Nanobody design against an SH3 domain-containing protein

The target is an SH3 domain-containing protein from Streptomyces, possibly a single domain of it: MATAGALVLGGAVATASTASAAPNSKSCTSKPPAIDVHTYVETSNVKFRTGPSTKYTAKGLLTKGTKVYQPCQKGAWSYIKVTSGAHKGEKGWVAGQYLAIHMVLD

The starting nanobody, numbered sequentially along its chain: QVKLEESGGGLVQAGGSLRLSCAASGRTGRLLVAGWFRQTPGKERELVAAIEAVEDTTHYADSVKGRFTISRDNAKSTVYLQMNSLKPEDTAVYYCAARFGGDGLWYWGPGTQVTVSS

Every structure and binding effect described here is a computational prediction, not a measurement.

1. Q: What effect does G104S, in the binder's CDR3, have on predicted affinity? A: It falls sharply. G104 only grazes target G96 and Q97, yet with serine there the complex can no longer be placed reliably. The loop may depend on glycine's small size or backbone freedom. The starting design remains the current lead.

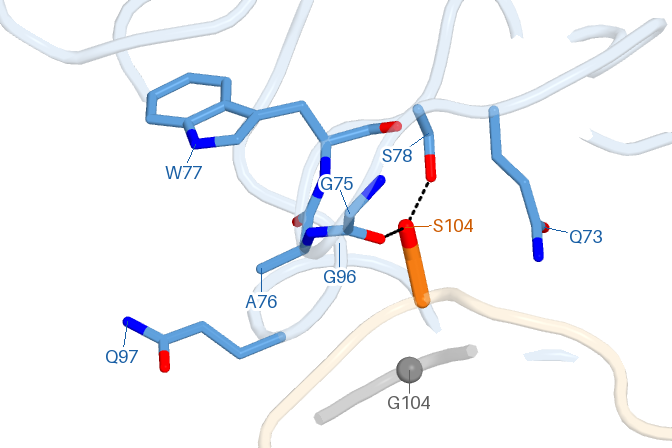
G104S near target Q73, G96 and Q97, with the old side chain gray, the new one orange and target residues blue. Dashes in these pictures mark polar contacts in a single prediction; only those that persist from model to model count as bonds in the text.

2. Q: Could T57S in CDR2, with R99S in CDR3, boost predicted binding? A: No, it likely stays level. Binder S57 keeps target L105 but loses M103. Binder R99 hydrogen-bonds to target Q70 and the L99 backbone and rests against I101, whereas serine merely brushes I101. New contacts elsewhere, such as binder W106 with target V37, may compensate.

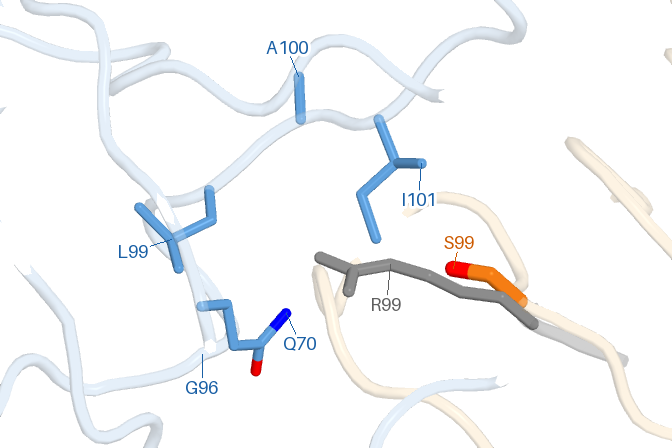
R99S beside target Q70, L99 and I101.

3. Q: Do D103Y and W106F, both in CDR3, make this a better binder? A: No, a far worse one by prediction, with no dependable docking. Binder D103 hardly reaches the target, but W106 lies against target P32, P33, I35 and I101. Shrinking that ring could strip a nonpolar patch of its cover, though the tyrosine may equally be responsible.

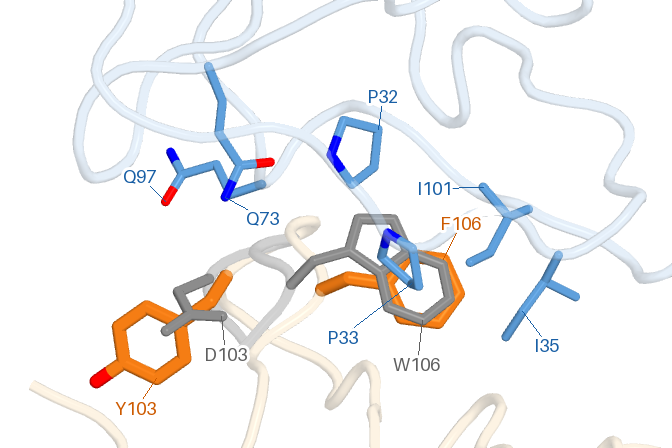
W106F and D103Y with target P32, P33, I35, Q97 and I101.

4. Q: How do G102T and G104N affect modelled affinity? A: It drops steeply, and the binding arrangement becomes uncertain. Both CDR3 glycines sit lightly beside target Q97, so lost contacts explain little. Restricting the loop's backbone is a plausible cause, although this candidate cannot separate the substitutions.

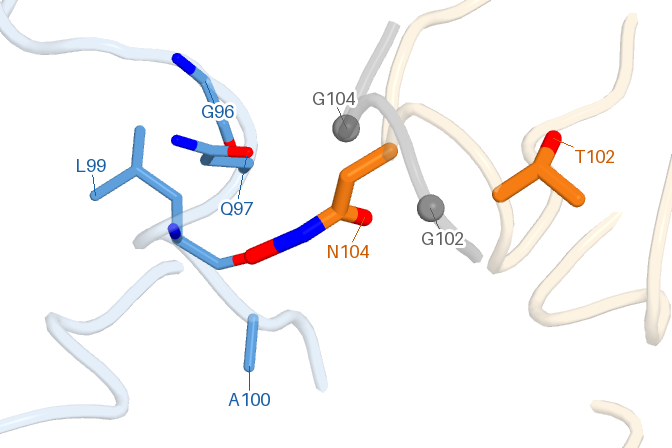
G104N and G102T near target G96 and Q97.

5. Q: Could G35S in CDR1, with I51L in CDR2, strengthen binding? A: No, it likely weakens it greatly, and no convincing complex emerges. Binder G35 only skims target I35, as binder I51 does target M103. Such faint contacts do not explain the loss, which might arise within the nanobody's own packing.

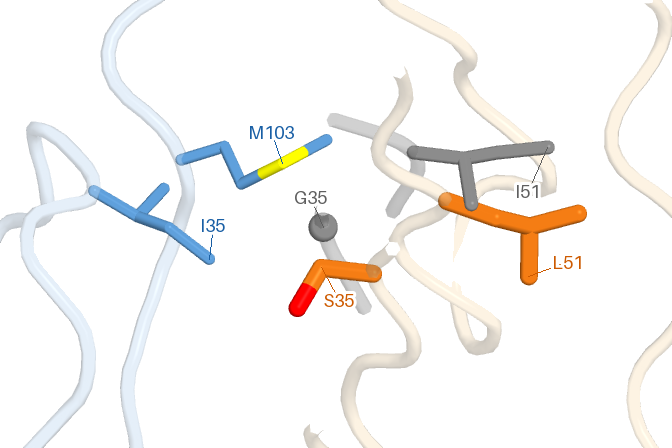
G35S and I51L with target I35 and M103.

6. Q: Do R99V and D103Q improve the binder? A: No, it is predicted to be about the same. Valine keeps contact with target I101 but gives up the arginine's hydrogen bonds. Meanwhile binder Q103 forms a backbone-to-backbone hydrogen bond with target Q97, so gain and loss may cancel.

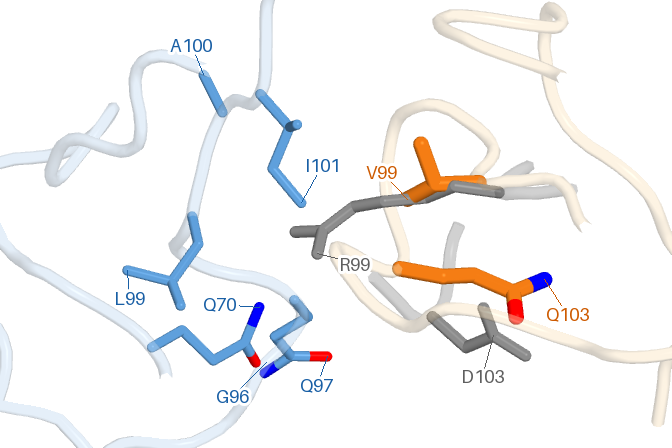
R99V and D103Q among target Q70, Q97, L99 and I101.

7. Q: What does R99L do to predicted affinity? A: Affinity decreases. Leucine reaches target I101 but cannot make the arginine's hydrogen bonds. Binder V33 and W106 also lose their packing on target I101, and binder E52 its packing on target H102. Nonpolar character alone seems insufficient here.

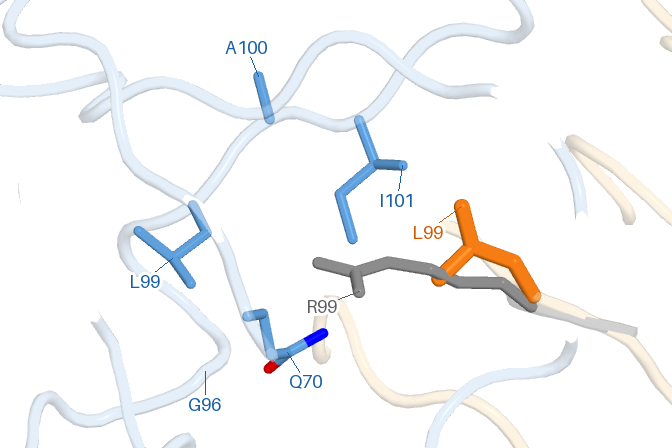
R99L beside target Q70, L99 and I101.

8. Q: Could R99W boost predicted binding? A: Yes, it likely does. Tryptophan also forfeits those hydrogen bonds, but it spreads across target L99, A100 and I101, while binder L105 gains contact with target Q73. A broad, flat ring probably covers this surface as leucine cannot. This candidate becomes the current lead.

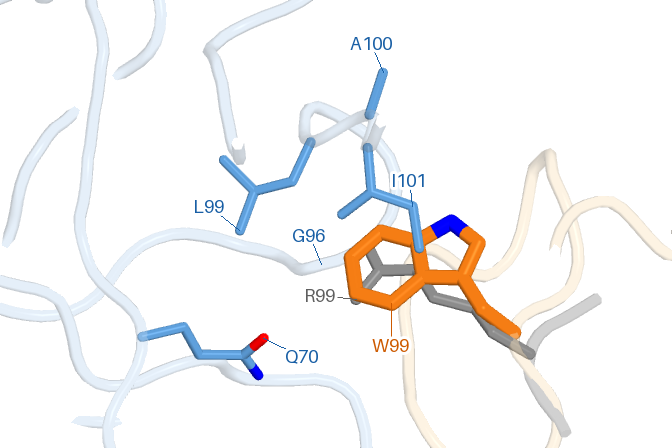
R99W with target L99, A100 and I101.

9. Q: Do E52L in CDR2 and G102L in CDR3 make a better binder? A: No, a worse one in the prediction. Binder E52 contacts target H102 and M103, hydrogen-bonding to the former and to the latter's backbone. Leucine retains only packing against M103, and binder L102 still just grazes target Q97. The missing polar bonds are a reasonable suspect, but the glycine's loss may also count.

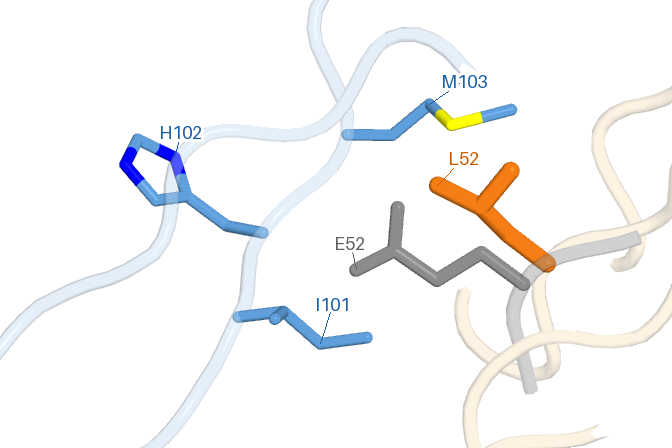
E52L beside target H102 and M103.

10. Q: How does computed affinity respond to T58Q in CDR2 with W106Y? A: It decreases. Binder position 58 loses its faint touch on target M103. Y106 hydrogen-bonds to the backbones of target S30 and Q73 and keeps P32 and P33, but leaves I35 and I101. Binder W99 also shifts away from target L99 and A100. The new polar contacts may be poor compensation for the nonpolar ones surrendered.

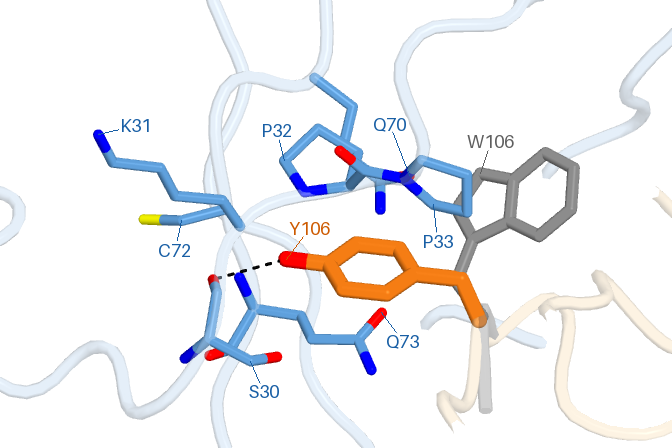
W106Y among target S30, P32, P33 and Q73.

11. Q: Could G104L raise predicted affinity? A: No, it likely reduces it. Leucine settles against target G96, L99 and I101, where glycine makes only slight contacts. However, binder W99 leaves target L99 and A100 for P33 and I35, suggesting that the two side chains compete for space. Filling a gap can dislodge a useful neighbor.

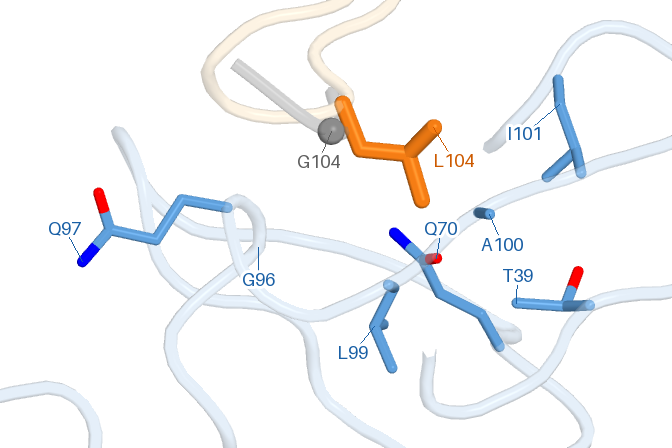
G104L near target G96, L99 and I101.

12. Q: Do E52D and the CDR3 substitution G101R make this a better binder? A: Yes, they are predicted to. The shorter D52 loses the hydrogen bond to target H102 but keeps the one to the M103 backbone. Binder R101 forms a salt bridge with target E42, where glycine had no stable contact, and binder G104 gains a backbone hydrogen bond to target Q73. Neither substitution can take sole credit, and both enter the current lead.

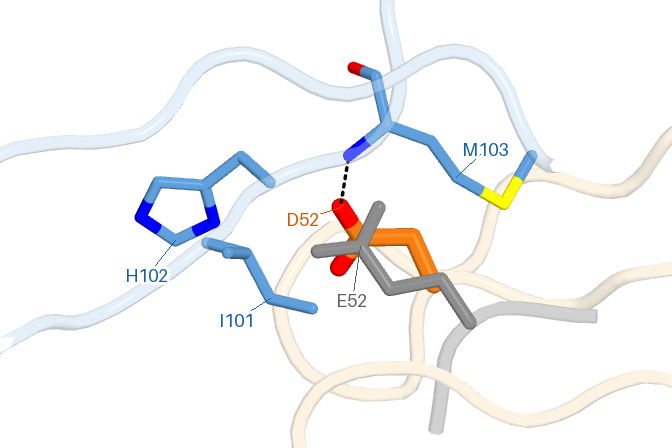
E52D beside target H102 and M103.

13. Q: What is the effect of R101D and L105Q, both in CDR3, on predicted affinity? A: Affinity increases. Binder Q105 sits against target G75 and A76, which leucine only brushes in the current lead. Binder D101 replaces the salt bridge with a negative charge near target E42, which would ordinarily repel. The glutamine's fit may outweigh that cost, but the pair is not separated. Both are carried forward.

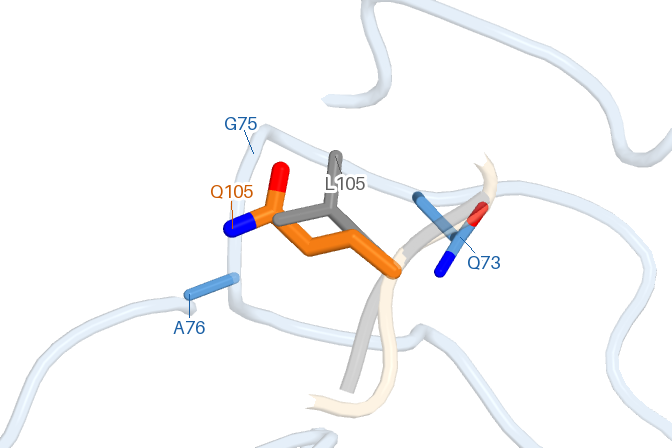
L105Q with target Q73, G75 and A76.

14. Q: Could W99Q boost modelled binding? A: No, it likely reduces it. In the current lead, binder W99 covers target Q70, L99 and I101, whereas glutamine reaches only I101. This single substitution supports the inference that the ring's breadth matters.

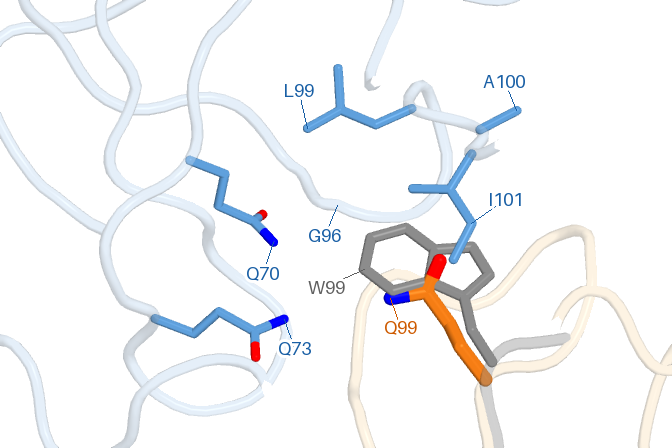
W99Q beside target Q70, L99 and I101.

15. Q: Do F100L and D101R, in CDR3, yield a better binder? A: No, the prediction is a worse one. Binder R101 restores the salt bridge to target E42, and neither residue at binder position 100 touches the target consistently. The contacts do not explain the decline. F100 might support the loop's shape, or arginine might suit this loop less well than its charge suggests.

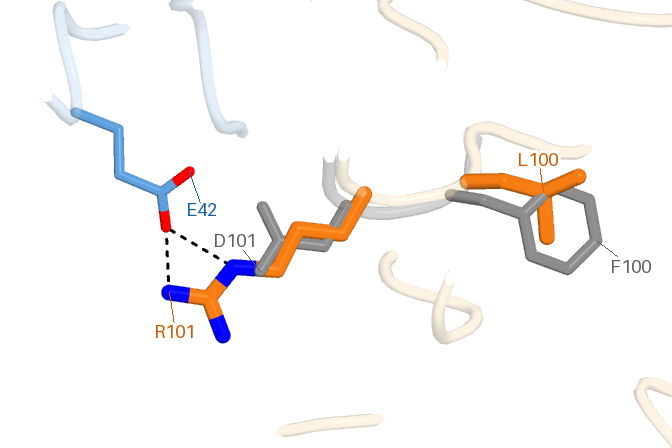
D101R and F100L with target E42.

16. Q: How do L32S in CDR1 and T57I change predicted affinity? A: There is no discernible effect. Binder L32 contacts target A100 and I101, while serine only skims I101. Binder I57 meets target L105, just as threonine does. Elsewhere, binder D52 gains a hydrogen bond to target H102 and binder W106 loses target I35, so the changes may balance. The current lead stands.

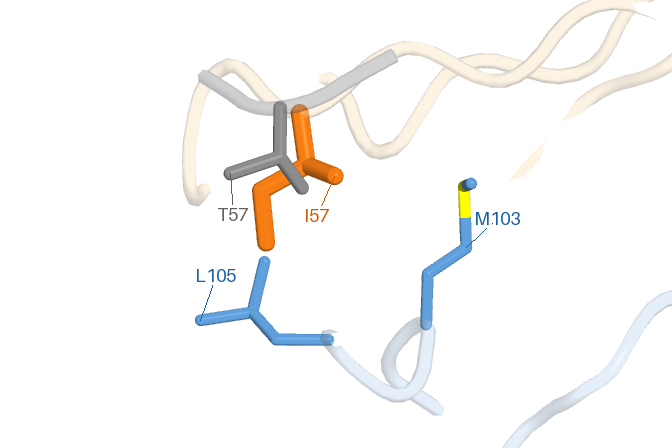
T57I near target M103 and L105.

The best design overall is candidate 13, which carries E52D, R99W, G101D and L105Q and is predicted to bind far better than the starting design: QVKLEESGGGLVQAGGSLRLSCAASGRTGRLLVAGWFRQTPGKERELVAAIDAVEDTTHYADSVKGRFTISRDNAKSTVYLQMNSLKPEDTAVYYCAAWFDGDGQWYWGPGTQVTVSS

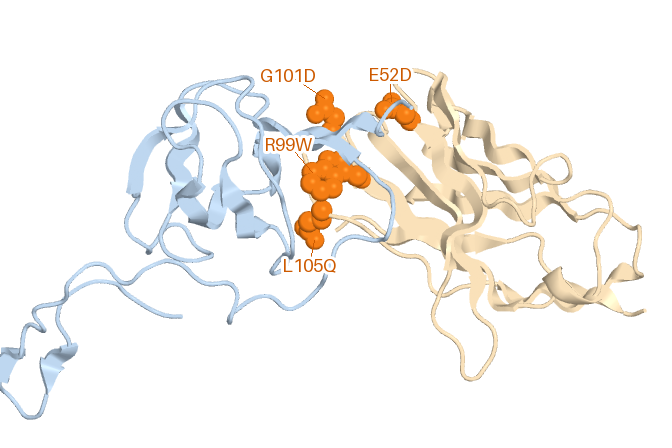
The whole final complex, with the target pale blue, the binder pale orange and side chains that differ from the start as orange spheres.

What does this target want from a binder? The predictions favor broad, largely nonpolar cover over target P32, P33, I35 and I101. Binder W106 spans all four, supported by V33, A50, A97 and the framework aromatics F37 and W108. At binder position 99 they favor tryptophan, lying across target Q70, L99 and I101, over arginine, leucine or glutamine.

Around that core, they favor an acidic residue at binder position 52 that hydrogen-bonds to the target M103 backbone, and glutamine at binder position 105 against target G75 and A76, although D52 and Q105 each arrive with a second substitution. A salt bridge to target E42 appears dispensable, and binder positions 32 and 57 seem tolerant.

The predictions discourage replacing binder G104. They also suggest caution with smaller rings at W106 and with changes at G35, I51, F100 and G102, all altered only in pairs. An added contact is not enough by itself, especially when it draws the binder's tryptophans away from the surfaces they cover.